Student: The target is UPF0102 protein ADINL_0581 from Gammaproteobacteria, and one tyrosine stands out in a site crowded with arginines. How does a 68-residue minibinder hold on there? These are the starting sequences.
Target: MDRHSLGKDAERNAENWLETQGLQLIQRNMRCRLGEIDLIMTDGESLIFIEVRQRNTRAFGGAAASVDWRKQRKLLRAARYFLAANPAWSKHPCRFDVIAYEGNDIPLWYRNAFQN
Starting binder: MTEKERKYIVLLKKIFVAKGGSPDVSDDNLDKMLIFMLVQIDEDKDYSPEELLKFGNAAVDHFVKVNQ

Predicted structure:
Amino acid sequence: MDRHSLGKDAERNAENWLETQGLQLIQRNMRCRLGEIDLIMTDGESLIFIEVRQRNTRAFGGAAASVDWRKQRKLLRAARYFLAANPAWSKHPCRFDVIAYEGNDIPLWYRNAFQN
Amino acid sequence: MTEKERKYIVLLKKIFVAKGGSPDVSDDNLDKMLIFMLVQIDEDKDYSPEELLKFGNAAVDHFVKVNQ
């Protein structure tokens, strides 16, 4: 799936900002048939799968509940693929975070965003 | 887990054991084989038993290679 150039800018901004927060990049834009993950990073202990969102994406609003669970399912399956393909990370704690840009340069950082 | 995925796990275990794997293989390792199979297929398609066997063999081979 191709991304808008605006979405690519947000992903790169999130990566840079998260690096200032002490995270290190493992991989950008991991894609497989099951889904894709915008950023995979580490704090030296945990493996962190990151979804980057912007205010104007279709993921906000409308029939979002049904779309959100499909997106979440795809993210979880893509993460399972990454872990299976990279067994060195299988012993590390893992989590999903969301980086949300809501009109400002500094994003909101939702840690463990899929732990409802 | 879907009914199709349960059937794939059964197939993957049979292939794994046929290739010399332990019949006591963990659920975690079977799940890894399952995910390697799922990346090859379109969940909206029906596949022949021969196609599923091919995908299953590739998934088990990849699992073994990654976990050497």

Tutor: That tyrosine is the target's Tyr81, and the binder's helix 2 leans on it with Ile35, Phe36 and Val39. Phe36 also reaches the target's Ala84 and Ala85, while Leu38 and Val39 touch its Leu34. Around this greasy strip, the binder's Glu5 pairs with the target's Arg77, and its Glu43 with Arg73. In helix 3, Val66 rests on the target's Ala85 and Pro87. All of this, structures and binding outcomes alike, is computed and would need experiments to confirm it.

Student: Trial 1 combines lysine 32 to glutamate, aspartate 42 to leucine, valine 66 to threonine and asparagine 67 to proline. Which direction does predicted binding move?

Tutor: Sharply downward, so the starting design stays the best so far. Lys32 was lying against the target's Ala84 and Val66 against Ala85 and Pro87; now the model can't place the binder with confidence. Threonine is more polar than valine, which may suit that greasy patch less, but four changes together can't be separated.

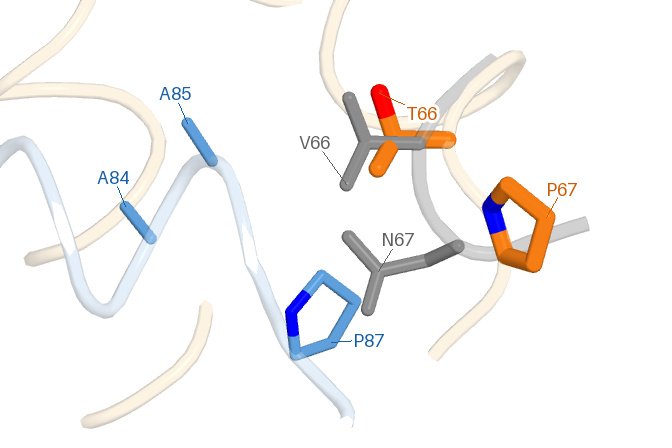
Valine 66 to threonine and asparagine 67 to proline near the target's Ala84, Ala85 and Pro87, with old side chains gray, new ones orange and target residues blue. Each close-up shows one of several predicted models, with close polar atoms joined by dashes; the discussion ignores those that don't recur across predictions.

Student: Trial 2 changes glutamate 5 to tryptophan, leucine 34 to isoleucine, phenylalanine 36 to tyrosine and leucine 38 to alanine. Is the predicted effect on affinity positive, negative or null?

Tutor: Negative, and large. Glu5 had been paired with the target's Arg77, and tryptophan has no charge to offer it. Phe36 and Leu38 were greasy contacts to Tyr81 and Leu34. The binder loses its dependable placement, and no single substitution can be blamed.

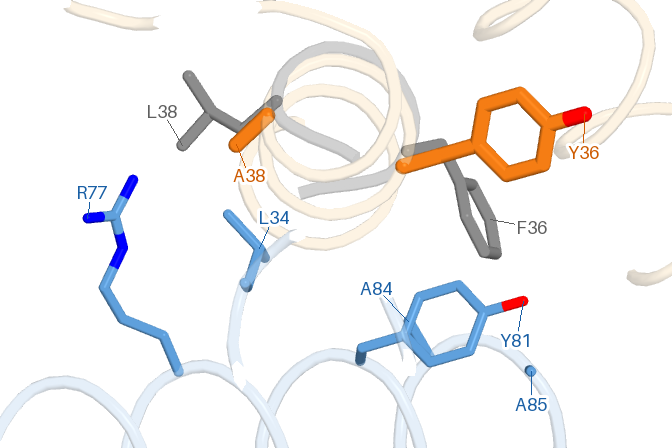
Phenylalanine 36 to tyrosine and leucine 38 to alanine, near the target's Leu34, Arg77, Tyr81, Ala84 and Ala85.

Student: Trial 3 is a single substitution in helix 3, asparagine 67 to leucine. Is it expected to increase affinity for the target?

Tutor: No; a large decrease is expected. Asn67 only grazes the target's Pro87, yet with leucine there the predicted pose falls apart. Such a slight contact doesn't explain so big a loss.

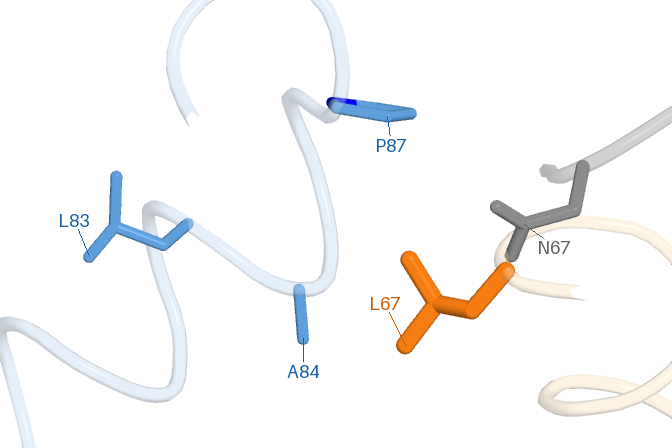
Asparagine 67 to leucine, beside the target's Leu83, Ala84 and Pro87.

Student: Trial 4 takes aspartate 31 to glutamine, aspartate 42 to tryptophan and valine 66 to tyrosine. Does that make a better binder, by prediction?

Tutor: No, a much worse one. Asp31 and Asp42 sit lightly beside the target's Arg80 and Arg33, and both lose their negative charge here. That may cost some attraction to the arginines, though the bulkier residue 66 could matter as much. The binding pose is again uncertain.

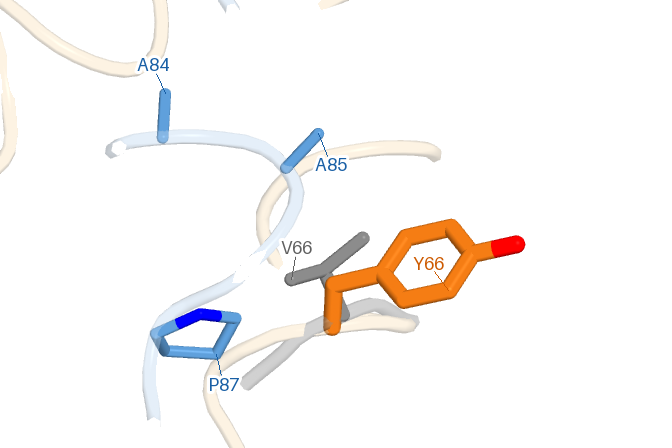
Valine 66 to tyrosine, near the target's Ala84, Ala85 and Pro87.

Student: Trial 5 has aspartate 31 to glycine, phenylalanine 36 to arginine, glutamate 43 to methionine and valine 66 to leucine. Where does predicted binding go?

Tutor: Far downward. Phe36 covered the target's Tyr81, Ala84 and Ala85, and Glu43 was paired with Arg73. The set removes two acids and adds a positive charge at an arginine-rich site, so repulsion is a plausible cause. The model finds no reliable arrangement, and the blame stays shared.

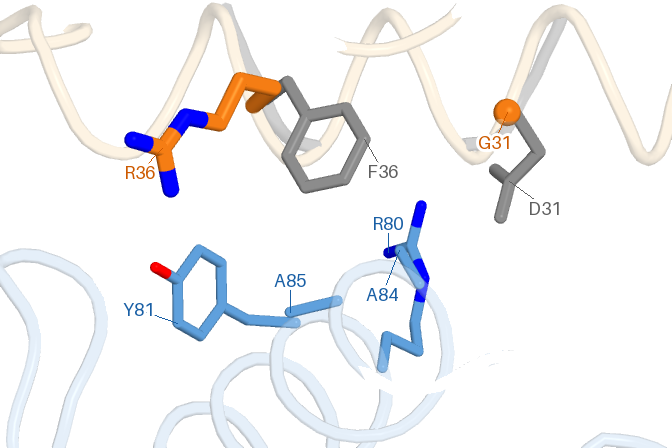
Phenylalanine 36 to arginine and aspartate 31 to glycine, near the target's Arg80, Tyr81, Ala84 and Ala85.

Student: Trial 6 is gentler: phenylalanine 36 to valine, leucine 38 to methionine and isoleucine 41 to threonine. Is the predicted effect positive, negative or null?

Tutor: Negative, and again large. Valine is smaller than phenylalanine and has no ring, so it probably covers less of the target's Tyr81 and its neighboring alanines. Still, three substitutions arrive together, and the lost pose leaves no contacts to compare.

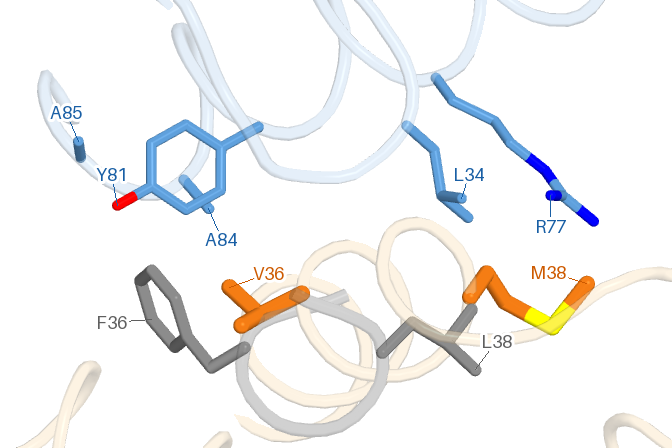
Phenylalanine 36 to valine and leucine 38 to methionine, near the target's Leu34, Arg77, Tyr81, Ala84 and Ala85.

Student: Trial 7 swaps isoleucine 35 to phenylalanine, phenylalanine 36 to alanine, glutamine 40 to phenylalanine and valine 66 to tyrosine. Is an increase in affinity expected?

Tutor: No; a steep decrease is. Ile35 had touched the target's Leu34, Arg80 and Tyr81, right beside Phe36's own contacts. The ring at 36 disappears while new ones appear next door, and perhaps the bulk no longer fits the surface. The model loses its confident fit, for reasons the group can't separate.

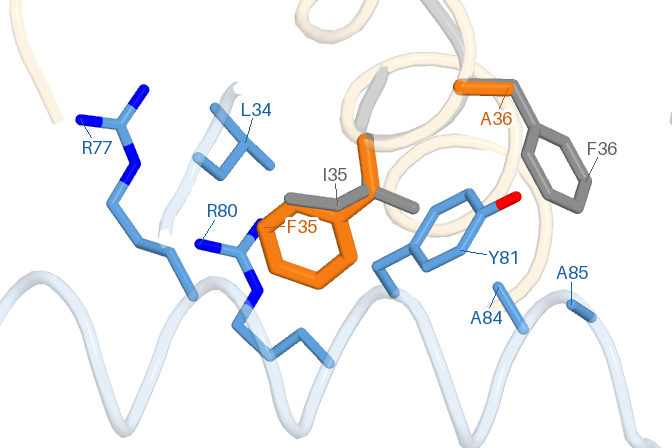
Isoleucine 35 to phenylalanine and phenylalanine 36 to alanine, near the target's Leu34, Arg77, Arg80, Tyr81, Ala84 and Ala85.

Student: Trial 8 is one substitution in helix 2, leucine 38 to glutamate. Does it make this a better binder, by prediction?

Tutor: Yes, a far better one, and it becomes the best design so far. Leu38 had touched the target's Leu34; Glu38 instead forms a salt bridge with Arg77. Glu5 gives up its own bridge to that arginine. A negative charge amid several arginines is the likely benefit, and here one substitution earns the credit.

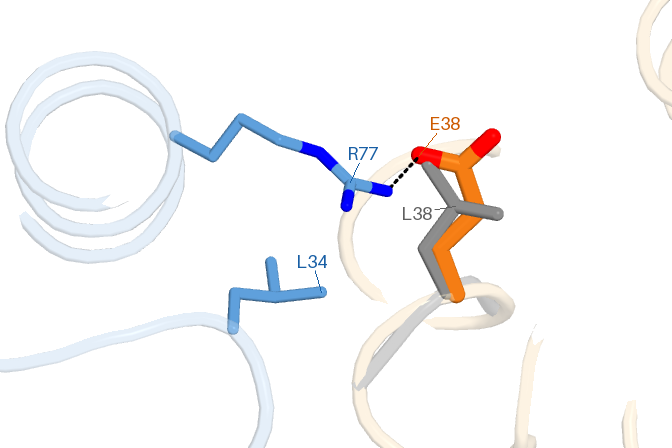
Leucine 38 to glutamate, beside the target's Leu34 and Arg77.

Student: Trial 9 builds on that design with phenylalanine 36, glutamate 38 and valine 39 all to tyrosine, and glutamate 43 to lysine. Which way does predicted binding move?

Tutor: Steeply downward, so the glutamate 38 design stays in front. Glu38 was bridging the target's Arg77, and Glu43 both Arg73 and Arg77. Losing both acids and adding a lysine probably sets like charges against each other. The two other tyrosines may also contribute, and the pose is no longer trustworthy.

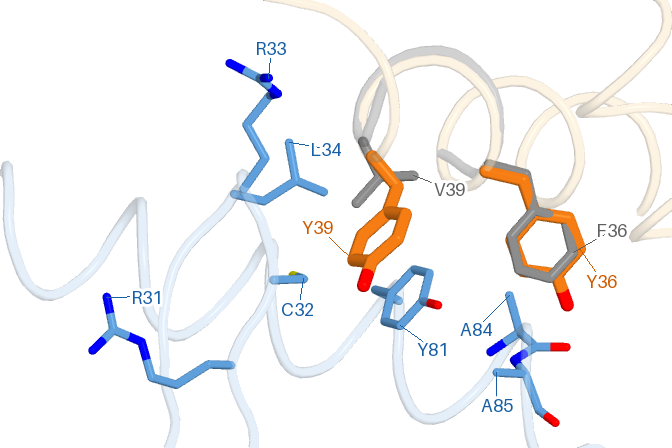
Valine 39 to tyrosine and phenylalanine 36 to tyrosine, near the target's Arg31, Cys32, Arg33, Leu34, Tyr81, Ala84 and Ala85.

Student: Trial 10 isolates aspartate 42 to leucine, in the loop after helix 2. Is its predicted effect positive, negative or null?

Tutor: Negative, and large. Asp42 only brushes the target's Arg33, but leucine there is enough to cost the model its confident pose. Losing a negative charge near an arginine is a reasonable suspect.

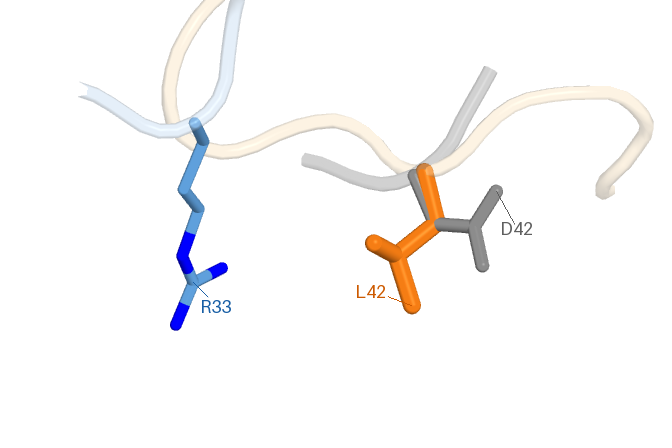
Aspartate 42 to leucine, beside the target's Arg33.

Student: Trial 11 joins methionine 1 to proline, glutamine 40 to leucine and valine 66 to isoleucine. Is this expected to increase affinity?

Tutor: No; a decrease is expected, though not one of the large ones. The pose survives: Ile66 still covers the target's Ala85 and Pro87, residue 40 still skims Arg33, and residue 1 touches nothing steadily. The contacts don't explain the drop.

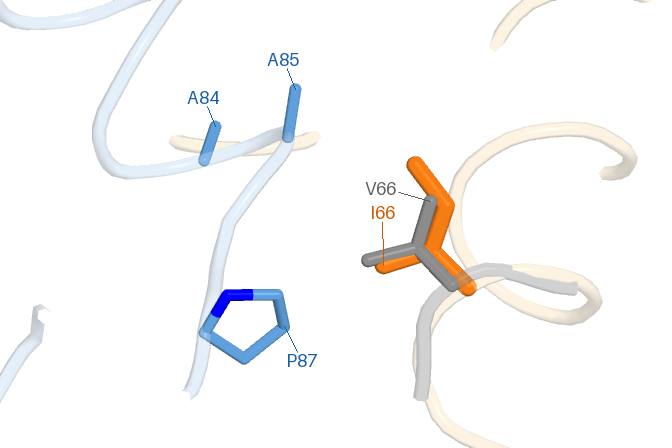
Valine 66 to isoleucine, near the target's Ala84, Ala85 and Pro87.

Student: Trial 12 is glutamate 43 to glycine alone. Does it make a better binder, by prediction?

Tutor: No, a worse one. Glu43 bridges the target's Arg73 and Arg77, while glycine has no side chain and makes no steady contact. The lost charge pairing is the likely reason.

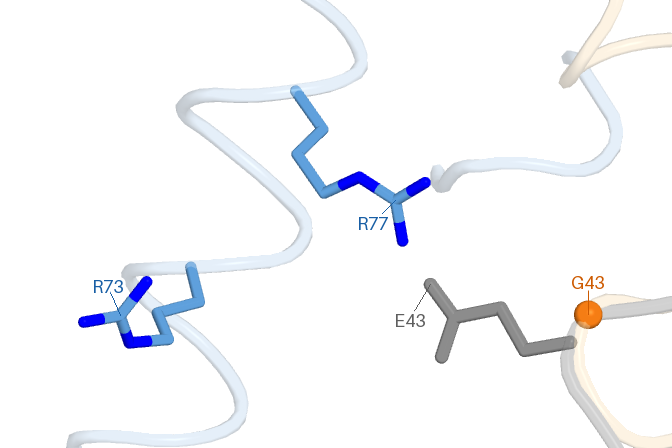
Glutamate 43 to glycine, near the target's Arg73 and Arg77.

Student: Trial 13 keeps an acid there, with glutamate 43 to aspartate, alongside aspartate 31 to tyrosine and glutamine 40 to serine. Where does predicted binding go?

Tutor: Far down. In the best design so far, Asp31 bridges the target's Arg80, and tyrosine gives up that charge. Aspartate is also shorter than glutamate, so it may reach Arg73 and Arg77 less well. With no confident pose, neither idea can be checked.

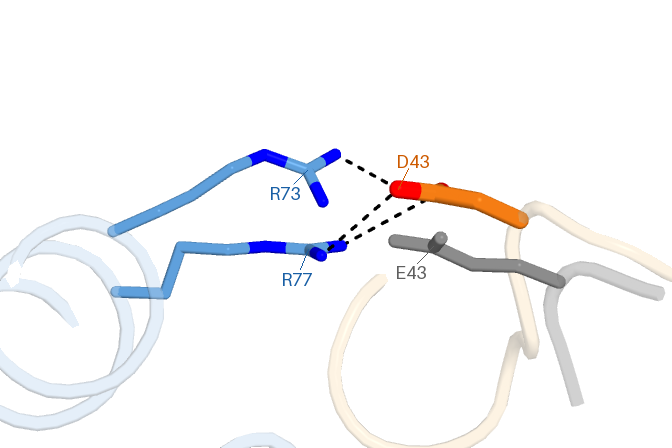
Glutamate 43 to aspartate, near the target's Arg73 and Arg77.

Student: Trial 14 makes asparagine 29 to glycine, valine 39 to alanine, glutamine 40 to tyrosine and isoleucine 41 to glutamine. Is the predicted effect positive, negative or null?

Tutor: Negative, by a wide margin, even though the binder keeps its place. Ala39 still touches the target's Tyr81 but not Cys32 or Leu34, and Ile35 also lets go of Leu34. Asp42 gains a salt bridge with Arg33, which evidently doesn't compensate. Alanine's smaller size may explain part of the loss.

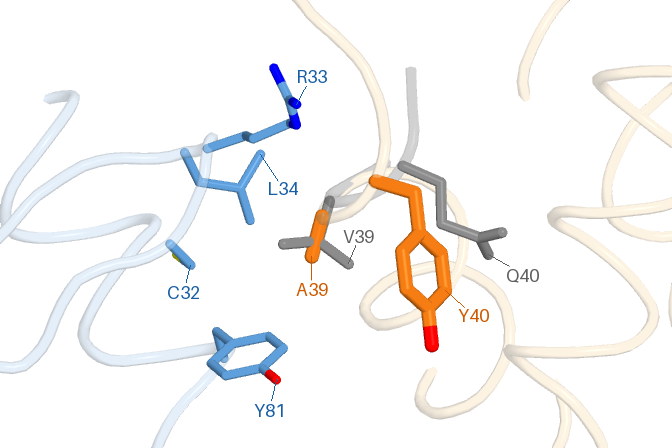
Valine 39 to alanine and glutamine 40 to tyrosine, near the target's Cys32, Arg33, Leu34 and Tyr81.

Student: Trial 15 pairs isoleucine 41 to glutamine with proline 49 to aspartate and asparagine 67 to tyrosine. Is an increase in affinity expected?

Tutor: Yes, an increase is expected, and this becomes the best design so far. Tyr67 lies on the target's Pro87 and its side chain hydrogen-bonds to the backbone of Ala84. Asp42 now bridges Arg33, though Val66 lets go of Ala85. Tyrosine's mix of ring and polar group may help, but the credit belongs to all three.

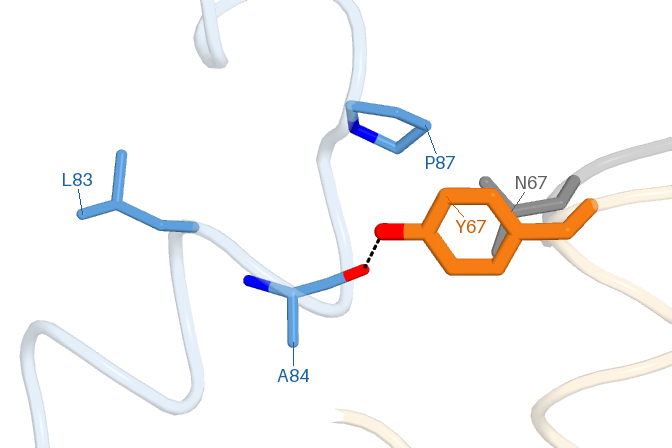
Asparagine 67 to tyrosine, near the target's Leu83, Ala84 and Pro87.

Student: Trial 16 adds alanine 18 to lysine, glutamine 40 to leucine, histidine 62 to lysine and valine 66 to isoleucine. Does this make a better binder, by prediction?

Tutor: Yes, it does, and it takes over as the best design so far. Ile66, larger than valine, touches the target's Ala85 as well as Pro87. Lys62 stays against Tyr81 as His62 did, and Lys18 has no steady contact. The regained alanine contact may help, but the gain can't be assigned to one substitution.

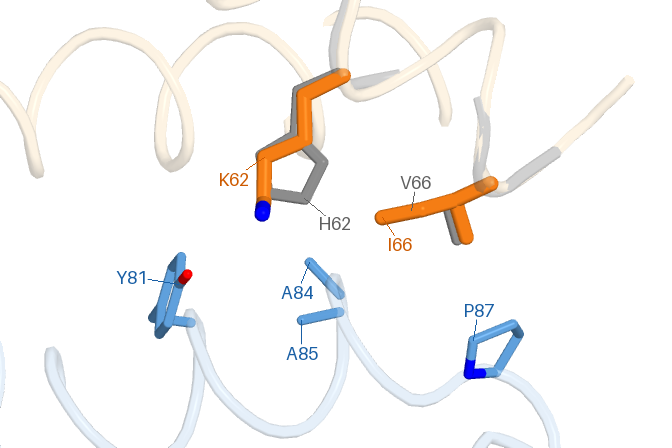
Valine 66 to isoleucine and histidine 62 to lysine, near the target's Tyr81, Ala84, Ala85 and Pro87.

Student: Trial 17 has isoleucine 35 to leucine, glutamate 38 back to leucine, glutamine 41 to arginine and aspartate 42 to isoleucine. Which direction does predicted binding take?

Tutor: Sharply downward. Leu38 returns to the target's Leu34 and Glu5 recovers Arg77, while Asp31 gains Arg80. But Asp42's bridge to Arg33 and Glu43's to Arg73 both vanish, and Leu35 and Lys62 no longer touch Tyr81. Removing two acids and adding an arginine probably suits this positive site poorly.

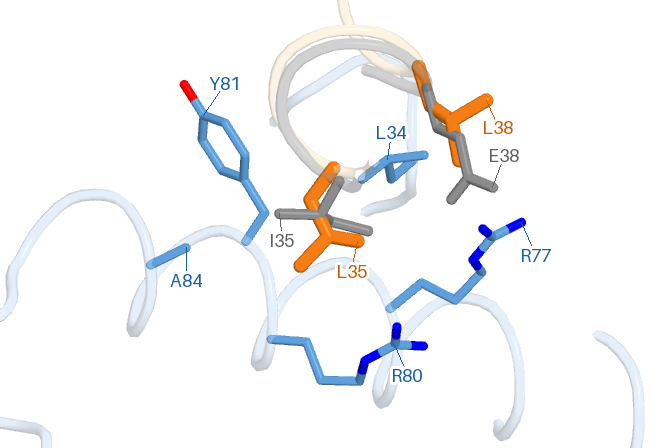
Isoleucine 35 to leucine and glutamate 38 to leucine, near the target's Leu34, Arg77, Arg80, Tyr81 and Ala84.

Student: Trial 18 is tyrosine 67 to phenylalanine, nothing else. Is the predicted effect positive, negative or null?

Tutor: Negative, and large. Phe67 still lies on the target's Ala84 and Pro87, but the hydrogen bond to Ala84's backbone is gone. The two side chains differ only by a hydroxyl, so that lost bond is the natural suspect.

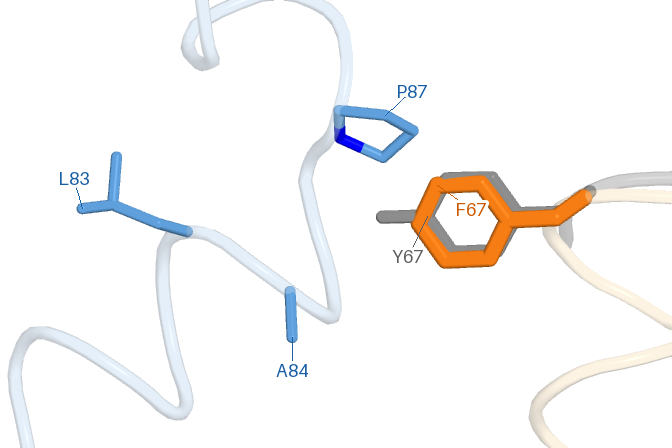
Tyrosine 67 to phenylalanine, near the target's Leu83, Ala84 and Pro87.

Student: Trial 19 turns glutamate 38 to lysine, aspartate 42 to arginine and lysine 62 to arginine. Is this expected to increase affinity?

Tutor: No; a decrease is expected, and the trial 16 design keeps its lead. Arg62 adds a hydrogen bond to the target's Tyr81, but the bridges to Arg77 and Arg33 are lost, and Arg42 sits close to Arg33. Repulsion between like charges probably outweighs the gain.

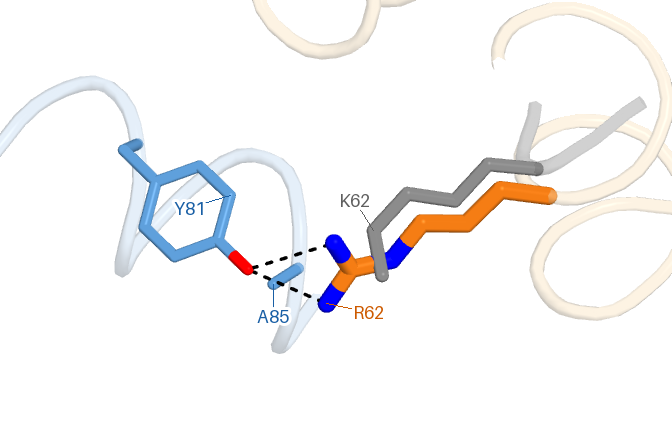
Lysine 62 to arginine, near the target's Tyr81 and Ala85.

Student: So which design is the best overall?

Tutor: The one from trial 16, predicted to bind far better than the starting design.
Final binder: MTEKERKYIVLLKKIFVKKGGSPDVSDDNLDKMLIFMEVLQDEDKDYSDEELLKFGNAAVDKFVKIYQ

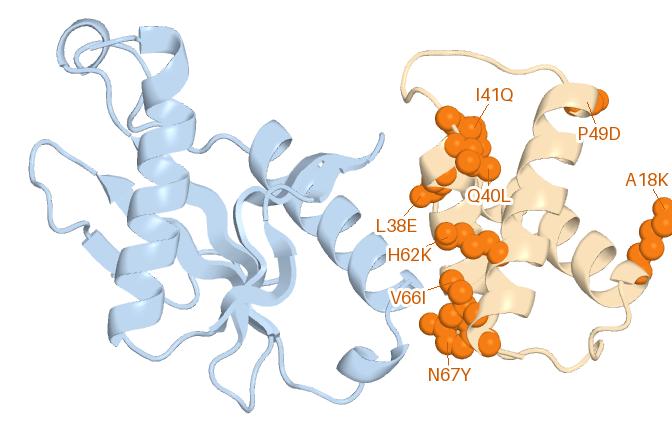
The whole final complex, with the target pale blue, the binder pale orange and the side chains that differ from the start shown as orange spheres.

Student: What does this target want from a binder?

Tutor: The predictions favor acids facing its arginines. Glutamate at 38 has the clearest support, since it brought a large gain on its own. Keep aspartate at 42 and glutamate at 43 too: leucine at 42 and glycine at 43 each hurt alone, and sets that put basic residues at 38, 42 or 43 all lost. Asp31 is probably worth keeping, though it was only changed in groups.

Around Tyr81, the predictions favor keeping Ile35, Phe36 and Val39. Every set that altered them lost, but none tested one of them alone, so their individual weight is uncertain.

In helix 3, position 67 wants tyrosine, with both its ring and its hydroxyl; phenylalanine and leucine each failed there as single substitutions. Position 66 suits valine or isoleucine, although isoleucine appeared in one losing set and one winning set. Lysine at 62 came with a gain, but its own share is unknown.

Above all, avoid trading the acids near the arginines for greasy or positive side chains, and don't count contacts alone: several losing designs gained new ones.